A nanobody against a DUF5655 domain-containing protein

The target is a DUF5655 domain-containing protein from an unclassified member of the Methanosarcinales; the sequence shown may be one domain of it.

Target sequence: MKESSIVDSIISMDSDALGDFYRLKIQACLINGWKLHVWEHATPKFQRYAYHVSKGTQLVIRWDNAPHHRQVNTFPHHKHVKEDILASKEMSIEDILEELEKMIQGGSS

Starting nanobody, the first reference: EVQLVESGGGVVQPGGSLRLSCVASRIDVSSSLMAWYRQTPGNQRDWLATIFRSGLKLYADSVKGRFTVSRDNAKNTVYLQMNSLRPEDTALYYCRDIMGSYWGQGTLVTVSS

Structure prediction before any mutation:
């Protein structure tokens, strides 16, 4: 895995850990002006993530594993595209950056 | 119990290079989220670079293109290669295990003519 070609800048990187608890928050600007928010929380019993991409105030795509959408085959992992909730494998920050690279470099500027 | 020991700091002239090392014990750097920070007197510690479990690397704008983070899993060591050093890079440099919030003691880098 090499450096990301689509991350323009890192606005903030914040983390906490206490005992078995861990939290990570990243805010980044992408080269096409989109904003990426990374949110990860972990305990010994579970791991929760949300990766939120916006254009201004509008959602472009979000990947998360909140257990509210049992209808998807990949439960609890899913993604939000506009009003739709779709199947998604479990994602890491590396995975979502690869997907965003395809979306940004595969689209017109 | 977790220990991070930074080394490789020193005095260099502007334009010079240094390689910092961070040797970890009681954690595996390969399964941890490892980062470098620096601190000048009277200021908060500034994040510089992170290397993820997969090898993905992220950098602060102030060092992007000049600094490179890397690791050697066999030696349980994280490195910061610093090139094109400037007087404003003078600081105490820290290695951090972000997931466990463990810090090293720091290694001093002074860039002056």
């Amino acid at each position: 895995m090499k450096e990301s070609s689509i991350v323009d800048s890192i606005i903030s990187m914040d983390s906490d850990a206490l005992g078995d608890f861990y939290r990570l928050k990243i805010q980044a600007c992408l080269i096409n002006g989109w904003k990426l928010h990374v949110w990860e929380h972990a305990t010994p019993k579970f791991q929760r993530y949300a990766y939120h991409v916006s254009k201004g105030t509008q959602l472009v795509i979000r990947w998360d594993n909140a257990p509210h959408h049992r209808q998807v085959n990949t439960f609890p992992h899913h993604k939000h595209v506009k009003e739709d909730i779709l199947a998604s494998k479990e994602m890491s920050i590396e995975d979502i950056l690869e997907e965003l690279e395809k979306m940004i470099q595969g689209g017109s500027s | 119990e977790v220990q991070l020991v930074e080394s490789g700091g020193g005095v260099v002239q502007p334009g010079g290079s240094l390689r910092l090392s961070c040797v970890a014990s009681r954690i595996d750097v390969s399964s941890s989220l490892m980062a470098w920070y620096r601190q000048t007197p009277g200021n908060q510690r500034d994040w510089l670079a992170t290397i993820f479990r997969s090898g993905l690397k992220l950098y602060a704008d102030s060092v992007k293109g000049r600094f490179t983070v890397s690791r050697d899993n066999a030696k349980n060591t994280v490195y910061l290669q610093m090139n094109s050093l400037r007087p404003e890079d003078t600081a105490l440099y820290y290695c951090r295990d972000i997931m466990g919030s463990y810090w090293g003691q720091g290694t001093l880098v002074t860039v002056s003519s």

Residues are numbered sequentially along each chain. Every structure here is a model and every binding outcome is computed from such models, so read each one as a prediction, not a measurement.

1. Does the S54Y/I98P variant show enhanced predicted affinity over the reference, here the starting nanobody? No, it is expected to be comparable, so the reference stays as it is. S54, in CDR2, hydrogen-bonds to the target's E94 and rests against it. Y54 still lies against E94, but now its backbone makes the hydrogen bond. In CDR3, I98 has only slight contact with M13, S15, A17 and Y22, and P98 has no more, grazing S15, D16 and A17. Elsewhere, L56 gains I93 while T50 loses M13. The larger aromatic side chain at 54 probably adds little that serine lacks, though the two changes cannot be judged apart.

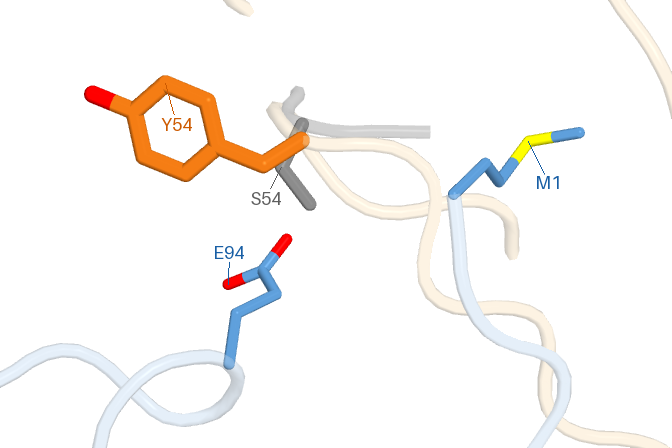
Close-up of S54Y, with the old side chain in gray, the new one in orange and the target's M1 and E94 in blue. Dashes in these pictures mark polar contacts in a single prediction; a bond that most other predictions lack is treated as absent in the text.

2. When you have a moment, how does the S54G variant compare with the reference in its predicted affinity for the target? It outperforms the reference and becomes the new one. G54 has no side chain to lay against E94, so the contact made by serine's side chain disappears. The glycine's backbone hydrogen-bonds to E94 instead, and the neighboring L56 now reaches I93. Small size may be what suits this spot, but the contacts do not settle it: the tyrosine variant showed the same backbone bond and the same gain at L56 without any predicted benefit.

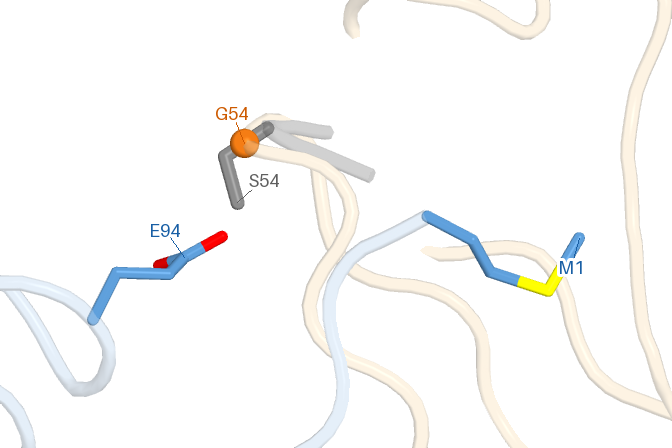
Close-up of S54G, with the target's M1 and E94.

3. Tighter or looser binding after G54N/R96I? Much looser, by prediction, and the reference keeps G54 and R96. In the reference, G54 holds E94 through its backbone, and R96, in CDR3, hydrogen-bonds to S15 on a target strand. The model places neither N54 nor I96 dependably, so no contact can be credited to either. Isoleucine has no polar side-chain group with which to replace arginine's bond to S15, which may be part of the loss. How much belongs to asparagine is unknown.

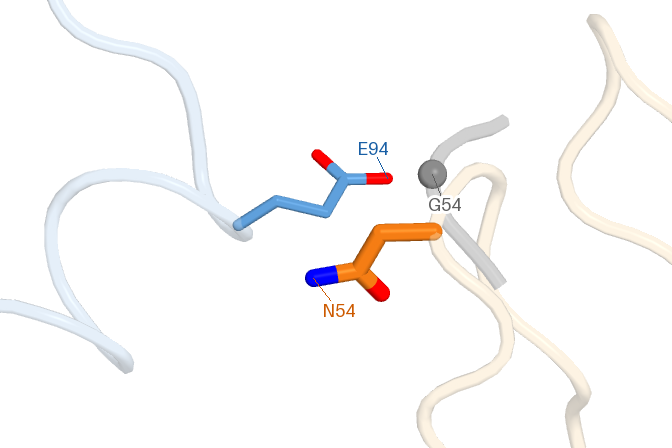
Close-up of G54N, with the target's E94.

4. Does the G54S/S101G variant show enhanced predicted affinity over the reference? No, the two are predicted to be about equal, and neither change is carried forward. S54 regains its side-chain hydrogen bond to E94 and its contact there. In CDR3, S101 rests against A17, which G101 only grazes, and the framework residue D61 loses a hydrogen bond to the backbone of I10. There is a useful comparison here. G54S alone would restore the starting nanobody, which is predicted to be weaker than this reference, so S101G may be making up the difference.

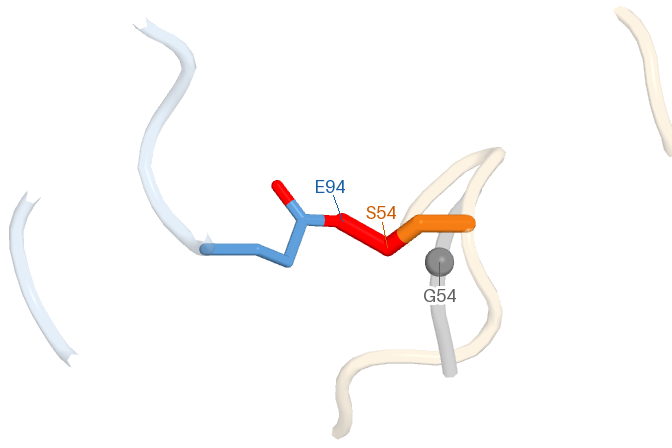
Close-up of G54S, with the target's E94.

5. When you have a moment, how does the G55Q variant compare with the reference in predicted affinity? It falls short, so G55 stays. This CDR2 glycine lies at the edge of the contact, just touching K2 and E94. Q55 touches only K2, and lightly, while nearby K57 loses its contact with E3. The likely reason is that a longer side chain takes up room here without earning a firm contact in return.

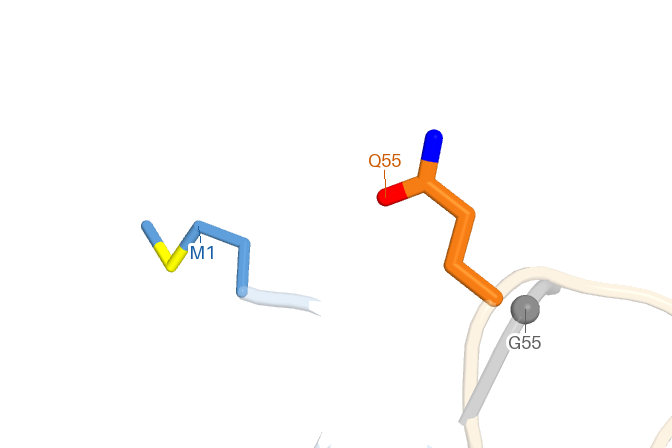
Close-up of G55Q, with the target's M1.

6. Tighter or looser binding after L58F/I98Y? Far looser, the models predict, and the reference is unchanged. On paper the contacts grow. In CDR2, L58 rests on I10 alone, while F58 spreads over I10, M13 and L97. In CDR3, I98 lies against Y22, while Y98 lies against M13, S15 and L24. L33 also gains L24, and Y59 gains E3. Three hydrogen bonds vanish, however: G54 to E94, D61 to the backbone of I10, and K64 to the backbone of V7. The added aromatic contact probably does not repay those losses, and the pair cannot show which change costs more.

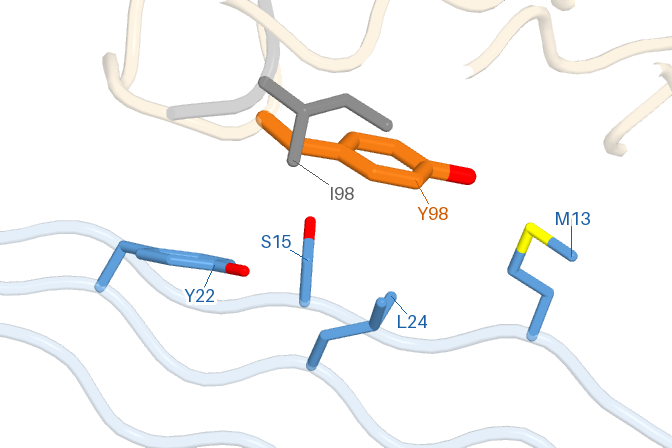
Close-up of I98Y, with the target's M13, S15, Y22 and L24.

7. Does the L33I/I98L variant show enhanced predicted affinity over the reference? Yes, enhanced, and both changes are carried forward. I33, in CDR1, grazes Y22 and L24 just as L33 did. In CDR3, L98 trades Y22 for S15, and F52 picks up I26. Against that, T50 loses M13 and D61 loses its bond to the backbone of I10. Leucine and isoleucine are equally apolar and differ only in shape, so a better fit is plausible, but the contacts do not clearly explain the gain or divide it between the two.

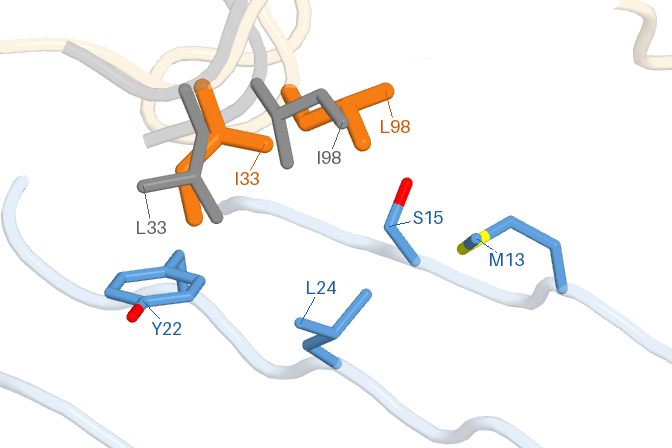
Close-up of I98L and L33I, with the target's M13, S15, Y22 and L24.

8. When you have a moment, how does the F52K variant compare with the reference in predicted affinity? It falls far short, and F52 stays. This CDR2 phenylalanine sits against L24, I26 and I93, an apolar patch on the target. The model finds no dependable position for K52. A positively charged side chain has little to gain among such apolar neighbors, which probably explains the large drop. No other change shares the blame.

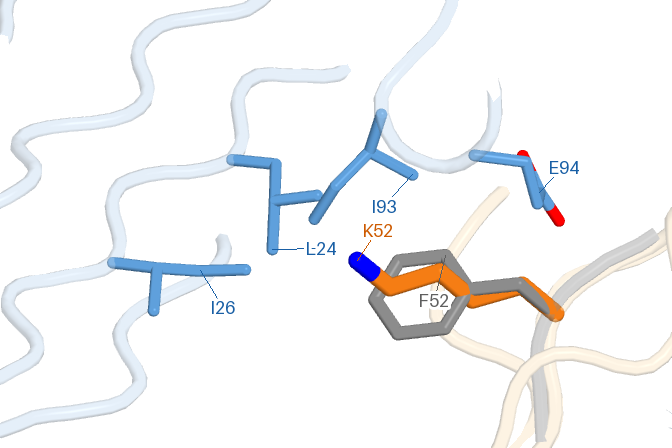
Close-up of F52K, the variant laid onto the earlier design's pose, with the target's L24, I26, I93 and E94.

9. Tighter or looser binding after Y59K/L98F? Neither, really: the prediction is about level, and the reference stands. In CDR2, Y59 only grazes E3 and I10, whereas K59 forms a salt bridge with E3, positive against negative. In CDR3, F98 widens the contact from S15 to M13, S15 and L24, and R96 gains a hydrogen bond to the backbone of S15. K64 loses its bond to the backbone of V7. That loss may offset part of the gain, though the contacts alone do not explain why so many additions bring no predicted benefit.

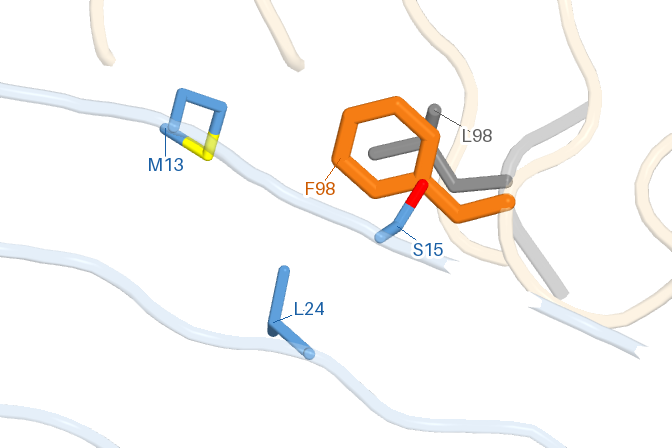
Close-up of L98F, with the target's M13, S15 and L24.

10. Does the F52M/S101G variant show enhanced predicted affinity over the reference? Yes, enhanced, and both changes join the reference. M52 gives up L24 and I26 but keeps I93, and G101 merely grazes A17 where S101 rested against it. Around them, T50 gains M13, and the backbones of G55 and L56 each gain a hydrogen bond to E94. Methionine is still apolar but more flexible than phenylalanine, which may let the CDR2 loop settle closer to E94. The credit belongs to the pair.

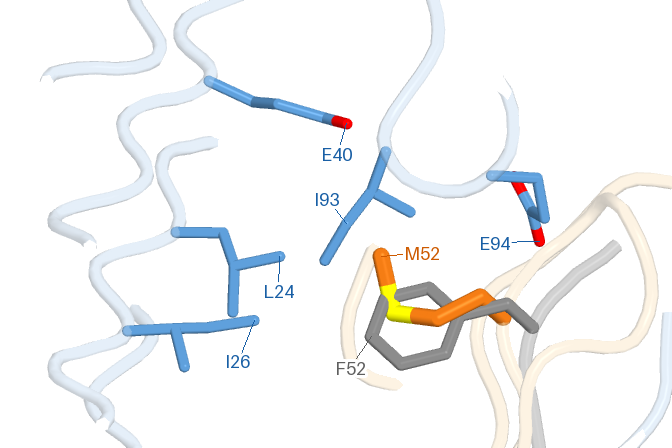
Close-up of F52M, with the target's L24, I26, E40, I93 and E94.

11. When you have a moment, how does the L58F/R96L variant compare with the reference in predicted affinity? It falls far short, and nothing is carried forward. F58 again broadens the contact, from I10 and M13 to I10, M13, I93 and L97. L96 only grazes S15, where R96 hydrogen-bonds to it. T50 loses M13, and the backbone bonds from G55 and L56 to E94 disappear. Leucine cannot supply arginine's polar contact, a likely part of the cost, but the share due to F58 stays open.

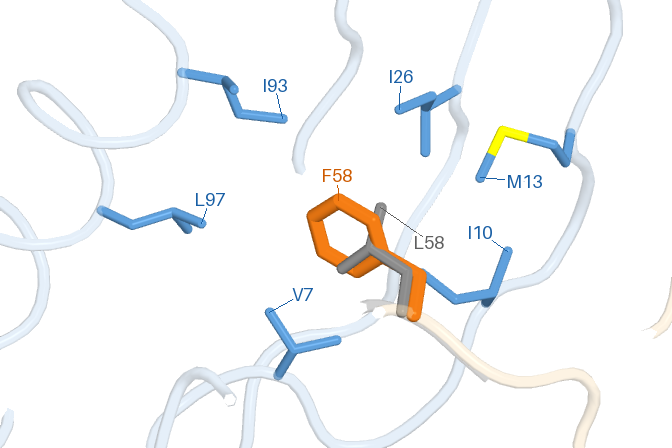
Close-up of L58F, with the target's V7, I10, M13, I26, I93 and L97.

12. Tighter or looser binding after I33M? Looser, by prediction, so I33 stays. I33 has only light contact with Y22, L24 and E40. M33 lies firmly against Y22 and L24, yet L98 loses its contact with S15. The longer side chain may gain its own contact at the expense of its CDR3 neighbor.

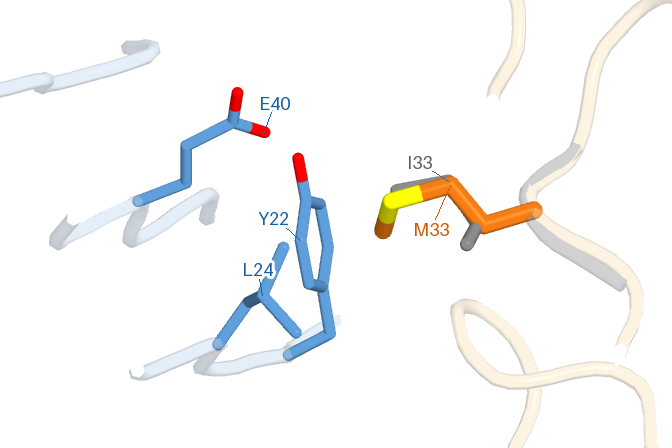
Close-up of I33M, with the target's Y22, L24 and E40.

13. Does the R53D variant show enhanced predicted affinity over the reference? No, diminished, and R53 is kept. This CDR2 arginine forms a salt bridge with E40 on a target strand. D53 has no lasting contact with the target. The change swaps a positive charge for a negative one facing a negative residue, so attraction probably gives way to repulsion.

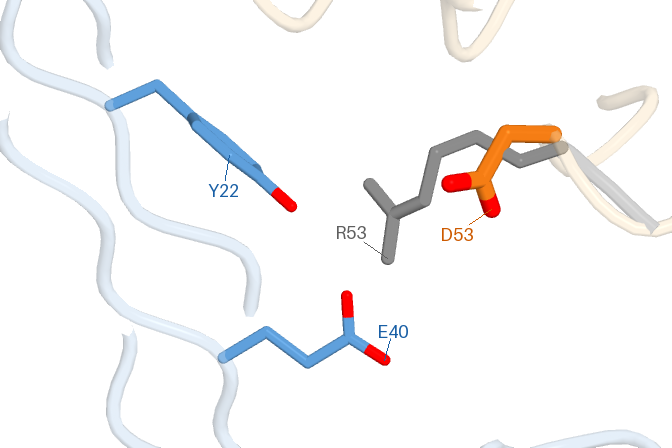
Close-up of R53D, with the target's Y22 and E40.

14. When you have a moment, how does the G55R/K57G variant compare with the reference in predicted affinity? It matches the reference closely, and the reference is unchanged. G55 bonds to E94 through its backbone. R55 instead lies against M1 and forms a backbone-to-backbone hydrogen bond with K2. K57 only grazes K2 and E3, while G57 makes a backbone-to-backbone bond with K2. M52 gains I26 and S70 gains M1, but L56 loses its backbone bond to E94. New contacts near the start of the target chain seem to balance the lost hold on E94.

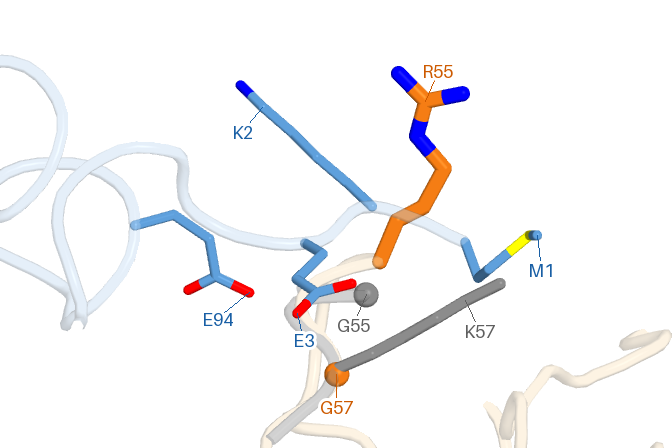
Close-up of G55R and K57G, with the target's M1, K2, E3 and E94.

15. Tighter or looser binding after G55S/L56N? Far looser, the models predict, and both residues stay as they were. L56, in CDR2, touches E3, S4, I93, E94 and L97, and its backbone bonds to E94. N56 keeps only L97. S55 moves to M1 and drops its backbone bond to E94, as does G54, and L98 loses S15. R53 gains a salt bridge and a backbone bond to E94, and M52 touches E94 too. Polar asparagine is probably a poor stand-in for leucine against I93 and L97, but serine may share the blame.

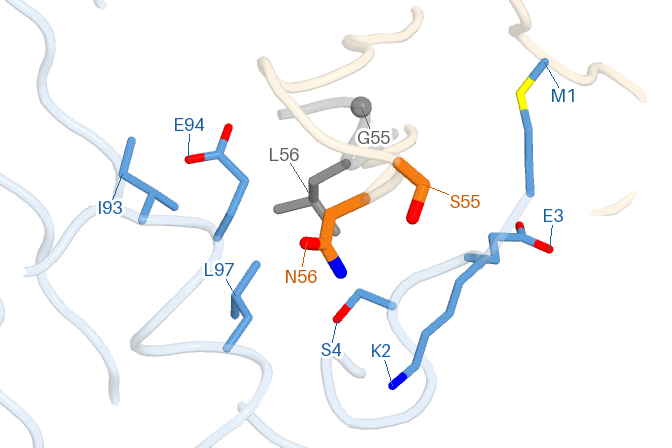
Close-up of L56N and G55S, with the target's M1, K2, E3, S4, I93, E94 and L97.

16. Does the L56D variant show enhanced predicted affinity over the reference? No, it is strongly diminished, and L56 stays. D56 retains only L97 from leucine's broad set of contacts. The backbone bonds to E94 from G54, G55 and residue 56 are lost, as is L98's contact with S15. R53 swings to E94 with a salt bridge and a backbone bond, which evidently does not compensate. Aspartate is charged where leucine is apolar, and it carries the same negative sign as nearby E3 and E94, a likely reason for the large loss.

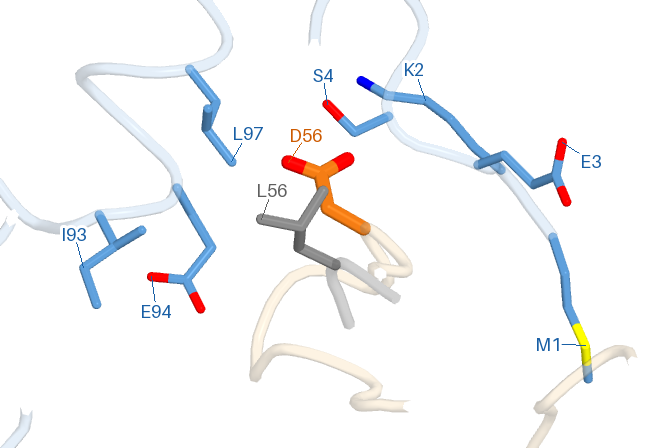
Close-up of L56D, with the target's M1, K2, E3, S4, I93, E94 and L97.

The best design overall is therefore the reference set in trial 10, which carries L33I, F52M, S54G, I98L and S101G. Its predicted affinity is far better than that of the starting nanobody.

Final nanobody: EVQLVESGGGVVQPGGSLRLSCVASRIDVSSSIMAWYRQTPGNQRDWLATIMRGGLKLYADSVKGRFTVSRDNAKNTVYLQMNSLRPEDTALYYCRDLMGGYWGQGTLVTVSS

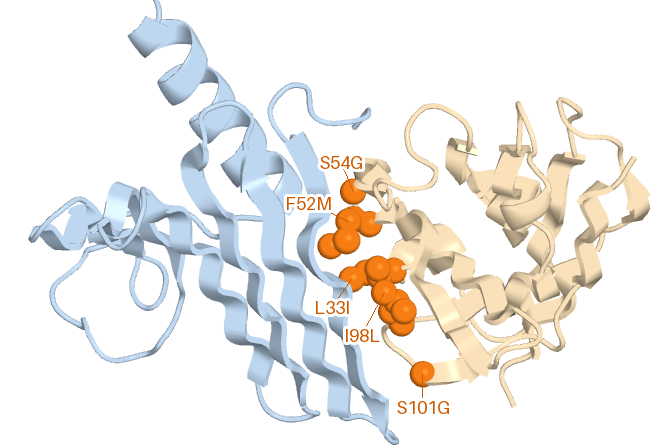
The whole final complex, with the target in pale blue, the binder in pale orange and the side chains that differ from the start as orange spheres.

What does this target want from a binder? The predictions favor a CDR2 loop that sits close to E94 and covers the apolar residues beside it. Position 56 carries much of this and needs an apolar side chain: leucine spans E3 to L97, and aspartate alone brings a large predicted loss. Position 52 should also be apolar. Phenylalanine and methionine both serve there, while lysine fails badly in the models.

Position 54 favors glycine over serine, and its backbone can hold E94. Position 55 seems best kept small: glutamine is predicted to weaken binding, though arginine holds level when paired with K57G. Position 53 wants a positive charge for E40.

In CDR3, arginine at 96 appears valuable for its hydrogen bond to S15. Both apolar replacements come with large predicted losses, but each has a partner change. Leucine at 98 and isoleucine at 33 do well together, and methionine at 33 does not. Leucine looks the safer choice at 58, since phenylalanine appears in two poor variants, again never alone. Glycine at 101 is tolerated and may help.

Avoid negative charge facing E3, E40 and E94, and avoid placing a charge against the apolar patch of L24, I26 and I93. Be wary, too, of larger side chains that add contacts while breaking hydrogen bonds nearby: in these predictions, more contact often fails to mean stronger binding.